The surface that this nanobody covered on its target, a bacterial HEPN domain-containing protein, was mostly helical, with acidic side chains lying among aromatic and aliphatic ones. All structures and binding outcomes described here were predicted by computation, and none was measured.

Target sequence: MNRHERLKISQDYVNEAKELISFGVETHYIMNALYYSMFNAVLAVLDIDDFSGYTHDKIFEVFDEKLVKKKKFPEELFDSLKFARTFRHKCDDDSSCELVPEPTLDEVQSLYPKVIDFLSVSVQLSQ

Starting nanobody: QVQLVESGGGLVQAGGSLRLSCAASGSISRFFNIGWYRQAPGKERELVAAIRIIDGETYYADSVKGRFTISRDNAKNTVYLQMNSLKPEDTAVYYCAAKEYGEEDSYWGQGTQVTVSS

Residues were numbered sequentially along each chain, without an antibody numbering scheme. In the starting model, binder F32 in CDR1 lay against target D12, Y13 and E16. Target E16 also formed a salt bridge with binder R52 and hydrogen bonds with binder N33 and Y59. The CDR3 loop reached target I9 and D12, while the framework met target F23 and E26.

The first mutant combined E to D at position 57, E to D at position 100 and Y to R at position 101, and it outperformed the starting design in silico. The shortened acids stayed peripheral, D57 grazing target N32 and D100 grazing target D12. R101 rested against target I9, as the tyrosine had, and brought positive charge to an acidic surface. Elsewhere, binder I54 gained contact with target I9, and binder D55 gained a hydrogen bond to target Y13. No single substitution could be credited, and all three were carried forward.

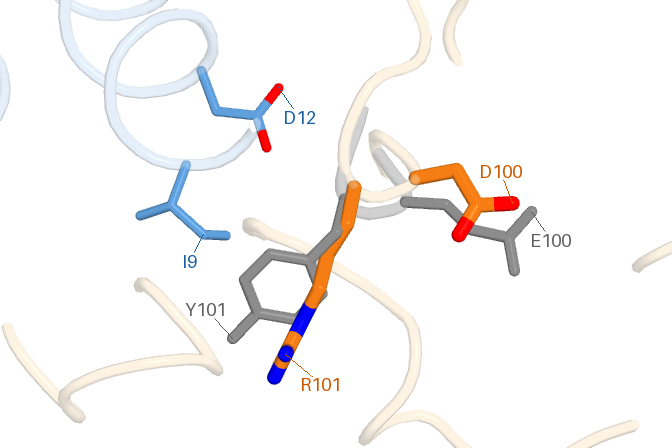
Y to R at position 101 and E to D at position 100, with old side chains in gray, new ones in orange, and target I9 and D12 in blue. In every panel, a dashed line is a polar contact in that particular model; the description keeps to bonds found in a majority of the models.

Changing D to E at position 57 left predicted binding about the same as in the best design so far. The longer acid brushed target Y29 as well as N32, but neither side chain engaged the surface firmly, which probably made their length unimportant. D57 was kept.

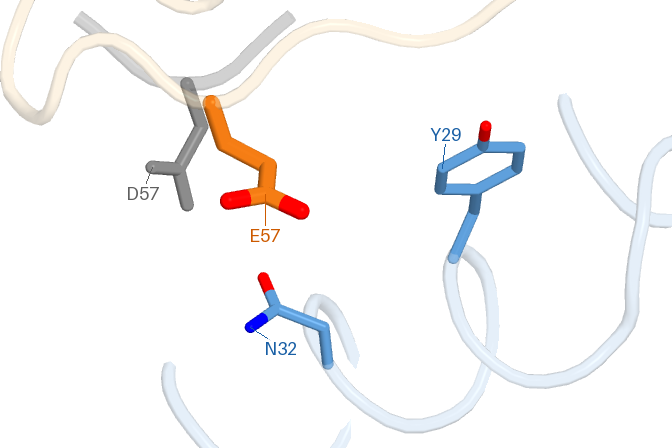
D to E at position 57, beside target Y29 and N32.

The substitution of D to E at position 100 was predicted to strengthen binding. Both acids made only glancing contact with target D12, so the contacts did not explain the gain. The result did suggest that the first mutant had carried an unhelpful passenger within a favorable combination. With E100 restored, this became the best design so far.

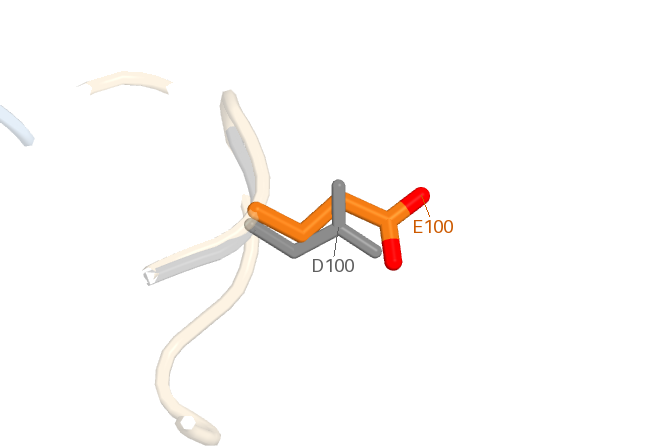
D to E at position 100, with no target residue near enough to be drawn.

A mutant with Y to T at position 59, in CDR2, was expected to be a stronger binder. The tyrosine had hydrogen-bonded to target E16 and lain against E16, L20 and Y29. Threonine gave up that bond and settled against target V25 and Y29. A compact side chain may have fitted this largely hydrophobic patch more comfortably than a ring, enough to outweigh the lost bond. T59 was carried forward with D57 and R101.

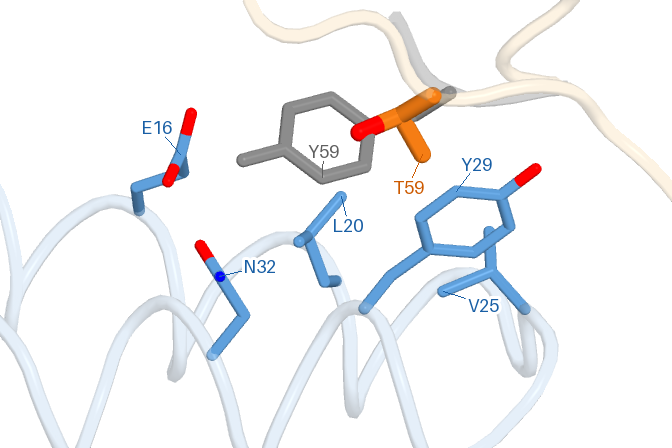
Y to T at position 59, among target E16, L20, V25, Y29 and N32.

With T to I at position 59, the nanobody performed about as well in silico as the best design so far. Isoleucine kept the contact with target Y29 and exchanged V25 for L20. Both side chains branch at the beta carbon, so their shape plausibly mattered more than the threonine hydroxyl. T59 stayed.

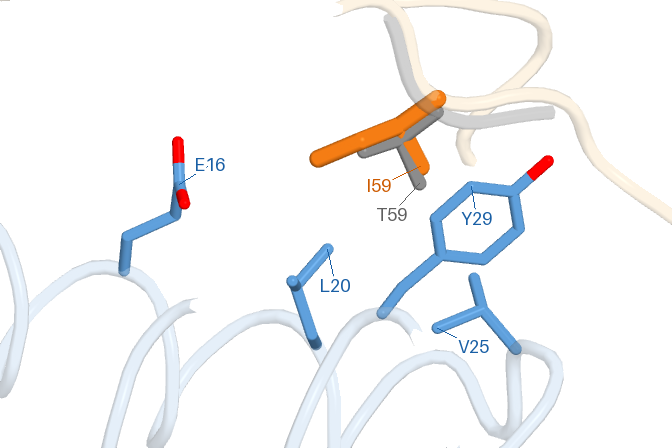
T to I at position 59, with target E16, L20, V25 and Y29.

The next mutant carried I to L at position 53, T to Y at position 59 and R to Y at position 101, and it underperformed in silico by a wide margin. Neither residue at position 53 made lasting contact with the target. Y59 recovered its hydrogen bond to target E16 and Y101 lay against target I9, while binder R52 lost its packing against E16. The decline agreed with the earlier preference for threonine at position 59, although each substitution's share was unknown.

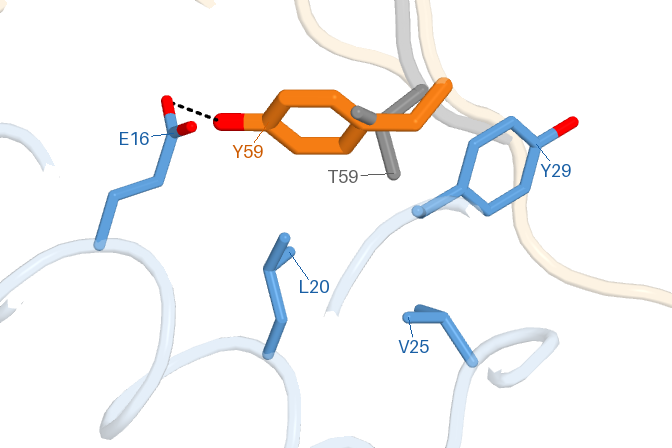
T to Y at position 59, with target E16, L20, V25 and Y29.

Substituting T to P at position 58 made no appreciable difference to predicted binding. Either residue only skimmed target Y29. However, binder N33 lost its hydrogen bond to target E16, binder R52 its packing against E16, and binder I54 its contact with target I9. Those interactions were evidently dispensable here, or were offset in a way the contacts did not reveal. T58 was retained.

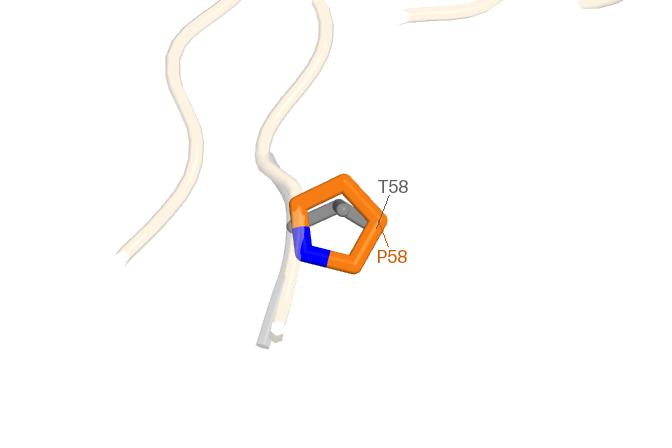
T to P at position 58, with no target residue close enough to appear.

Introducing T to W at position 59 was predicted to weaken binding greatly. The indole lay against target E16, L20 and Y29, much as tyrosine had, and gave up threonine's contact with V25. Nearby, binder R52 and I54 lost their packing against target E16 and I9, respectively, and binder D55 lost its hydrogen bond to target Y13. The large ring probably kept CDR2 from seating closely, and the mutant was discarded.

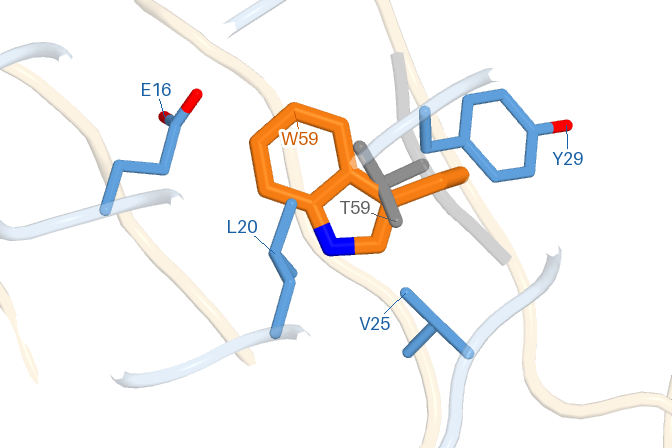
T to W at position 59, alongside target E16, L20, V25 and Y29.

Together, F to Y at position 32, N to R at position 33 and R to G at position 101 were expected to give a much weaker binder. Y32 kept the phenylalanine's contacts and added a hydrogen bond to target E16. R33 traded the asparagine's hydrogen bond for packing against target E16 and a salt bridge with E19. G101 lost target I9 and only grazed D12, and binder R52 no longer packed against target E16. New polar contacts thus did not guarantee a better prediction, though the harm could not be assigned to one substitution.

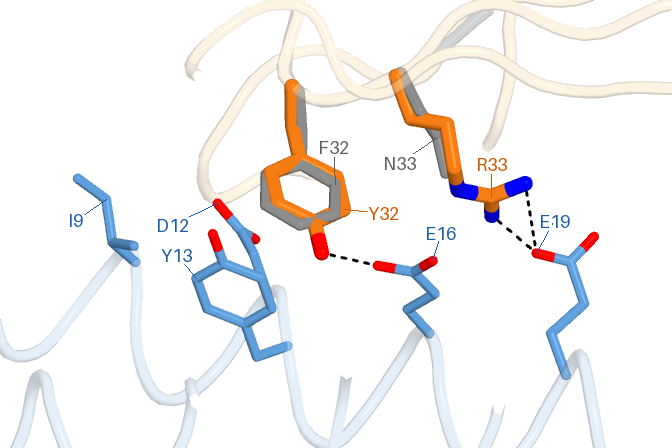
F to Y at position 32 and N to R at position 33, with target I9, D12, Y13, E16 and E19.

The mutant with T to D at position 59 markedly underperformed the best design so far in silico. The nanobody adopted a different pose, in which the aspartate had left target V25 and Y29 and just brushed target N32. Burying a carboxylate against hydrophobic side chains is costly, which may explain why small size alone was not sufficient at this position.

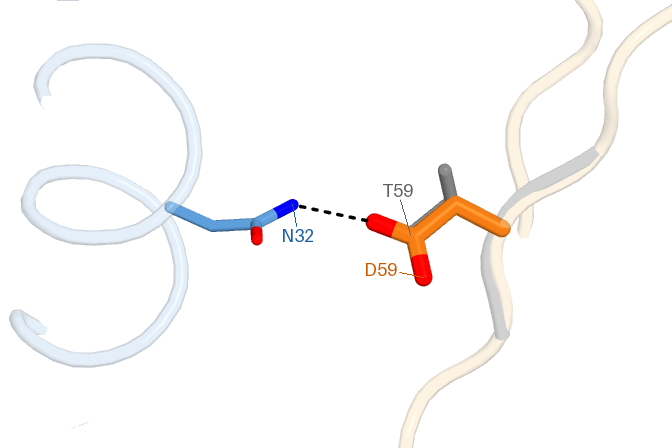
T to D at position 59 near target N32, with the old binder laid onto the new pose.

Combining F to V at position 32, R to T at position 101 and E to N at position 104 was predicted to weaken binding severely. Beforehand, F32 had covered target D12, Y13 and E16, R101 had met target I9, and E104 had lightly touched target N15. The mutant could not be placed reliably on the target, so its contacts were unknown. Loss of the aromatic ring was one plausible cause among several.

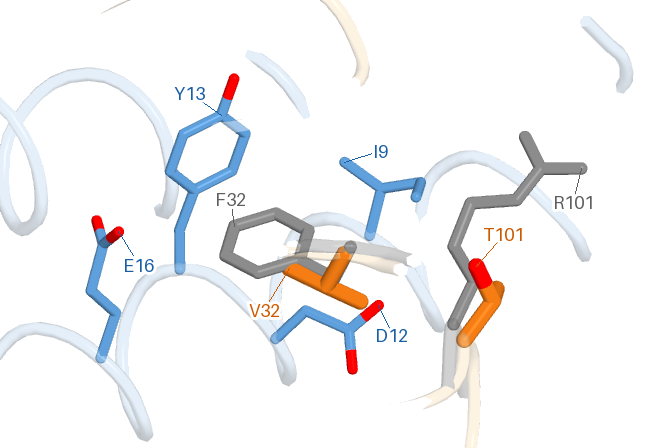
F to V at position 32 and R to T at position 101, laid onto the earlier design's pose beside target I9, D12, Y13 and E16.

A nanobody bearing R to Y at position 52, T to I at position 59 and G to E at position 102 was expected to be a far weaker binder. No dependable model of the complex emerged. Tyrosine could not reproduce the salt bridge from R52 to target E16, and glutamate put negative charge where the G102 backbone had hydrogen-bonded to target D12. Because I59 alone had been tolerated, suspicion fell on the other two substitutions, separately or together.

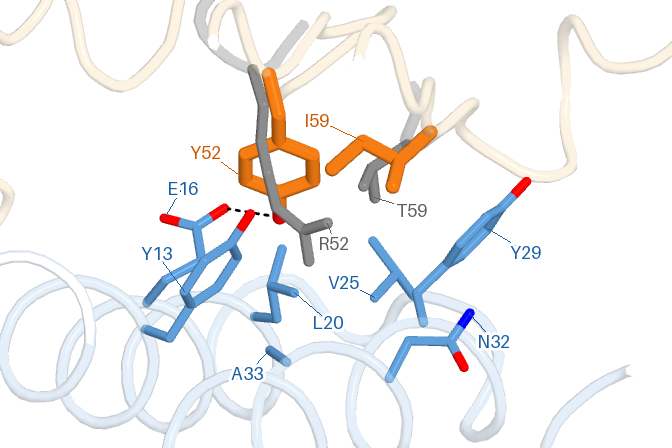
R to Y at position 52 and T to I at position 59, with target Y13, E16, L20, V25, Y29, N32 and A33.

Another mutant joined T to I at position 58, T to Y at position 59 and R to Y at position 101, and it underperformed heavily in silico. I58 lost the faint contact with target Y29, while Y101 stayed against target I9. Here Y59 lay against target E26 and Y29 and hydrogen-bonded to E26. Binder K65 and R52 lost their packing against target E26 and E16, respectively, and binder Y37 lost a hydrogen bond to target E19. Bulk at position 59 again accompanied a poorer prediction, although its effect was not isolated.

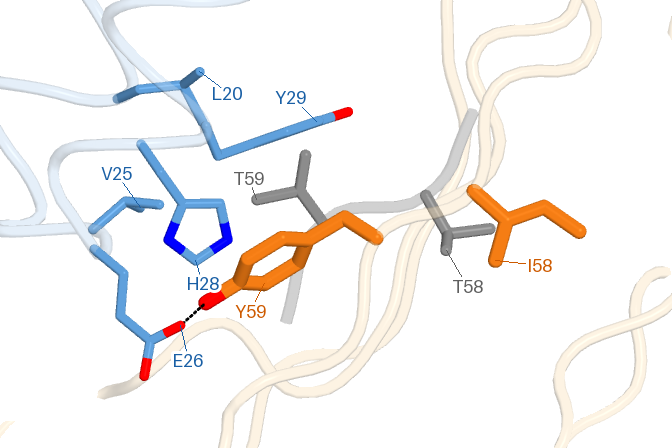
T to Y at position 59 and T to I at position 58, with target L20, V25, E26, H28 and Y29.

On its own, F to K at position 32 was predicted to weaken binding sharply. The mutant had no trustworthy placement on the target. Lysine might have seemed a good partner for target D12 and E16, but phenylalanine had spread a flat face across those residues and Y13. A flexible, charged chain apparently could not replace that packing.

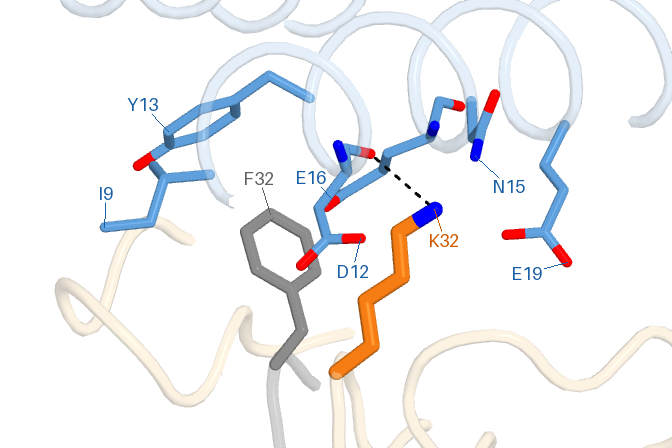
F to K at position 32, among target I9, D12, Y13, N15, E16 and E19.

With D to W at position 57, K to R at position 99 and R to E at position 101, the nanobody greatly underperformed the best design so far in silico. Two marginal positions became engaged: W57 lay against target Y29 and N32, while R99 met target N15 and formed a salt bridge with D12 and a hydrogen bond to its backbone. E101, however, only skimmed target I9 and D12, and binder N33, R52 and I54 lost the same contacts as in the proline mutant. Since those losses had been tolerated there, repulsion between E101 and the acidic target was a possible explanation, but it was not tested alone.

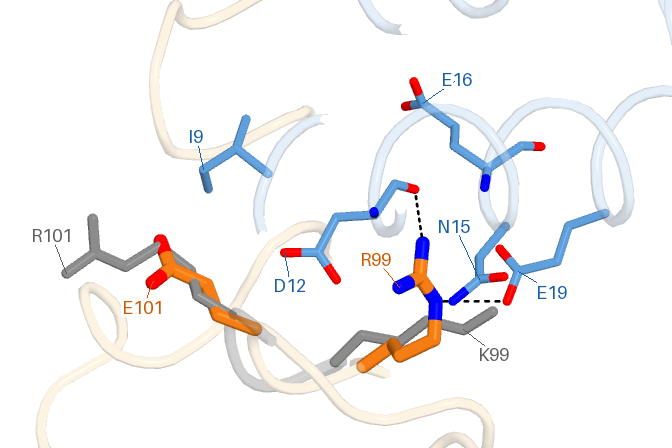
K to R at position 99 and R to E at position 101, with target I9, D12, N15, E16 and E19.

The best design overall was the fourth mutant, which carried E to D at position 57, Y to T at position 59 and Y to R at position 101. It far outperformed the starting nanobody in silico, and its interface was modelled with confidence.

Final nanobody: QVQLVESGGGLVQAGGSLRLSCAASGSISRFFNIGWYRQAPGKERELVAAIRIIDGDTTYADSVKGRFTISRDNAKNTVYLQMNSLKPEDTAVYYCAAKERGEEDSYWGQGTQVTVSS

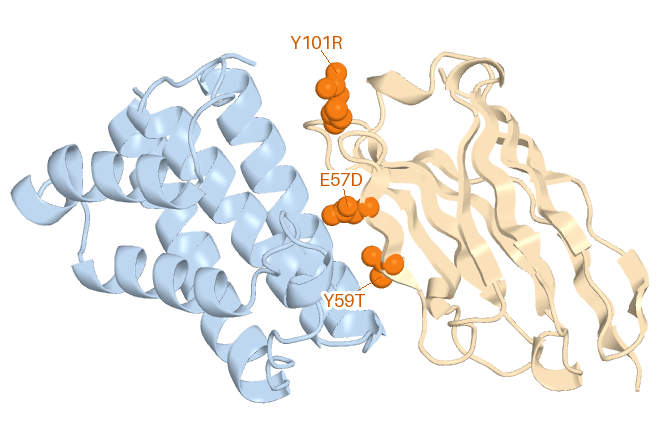
The whole final complex, with the target in pale blue, the binder in pale orange and the side chains that differ from the start as orange spheres.

For this target, the predictions favored an aromatic ring at binder position 32 over target D12, Y13 and E16, and a compact, uncharged, beta-branched residue at position 59 against target Y29. The favored designs also had R52 paired with target E16, R101 against target I9 and G102 bonded through its backbone to target D12, although these positions were changed only in combinations. Framework Y37 and L47 covered target F23, and K65 paired with target E26, but none was varied. Position 57 accepted either acid, and position 100 did better with glutamate than aspartate. The predictions argued against lysine at position 32, against a large ring or an acid at position 59, and, more tentatively, against adding negative charge near target D12.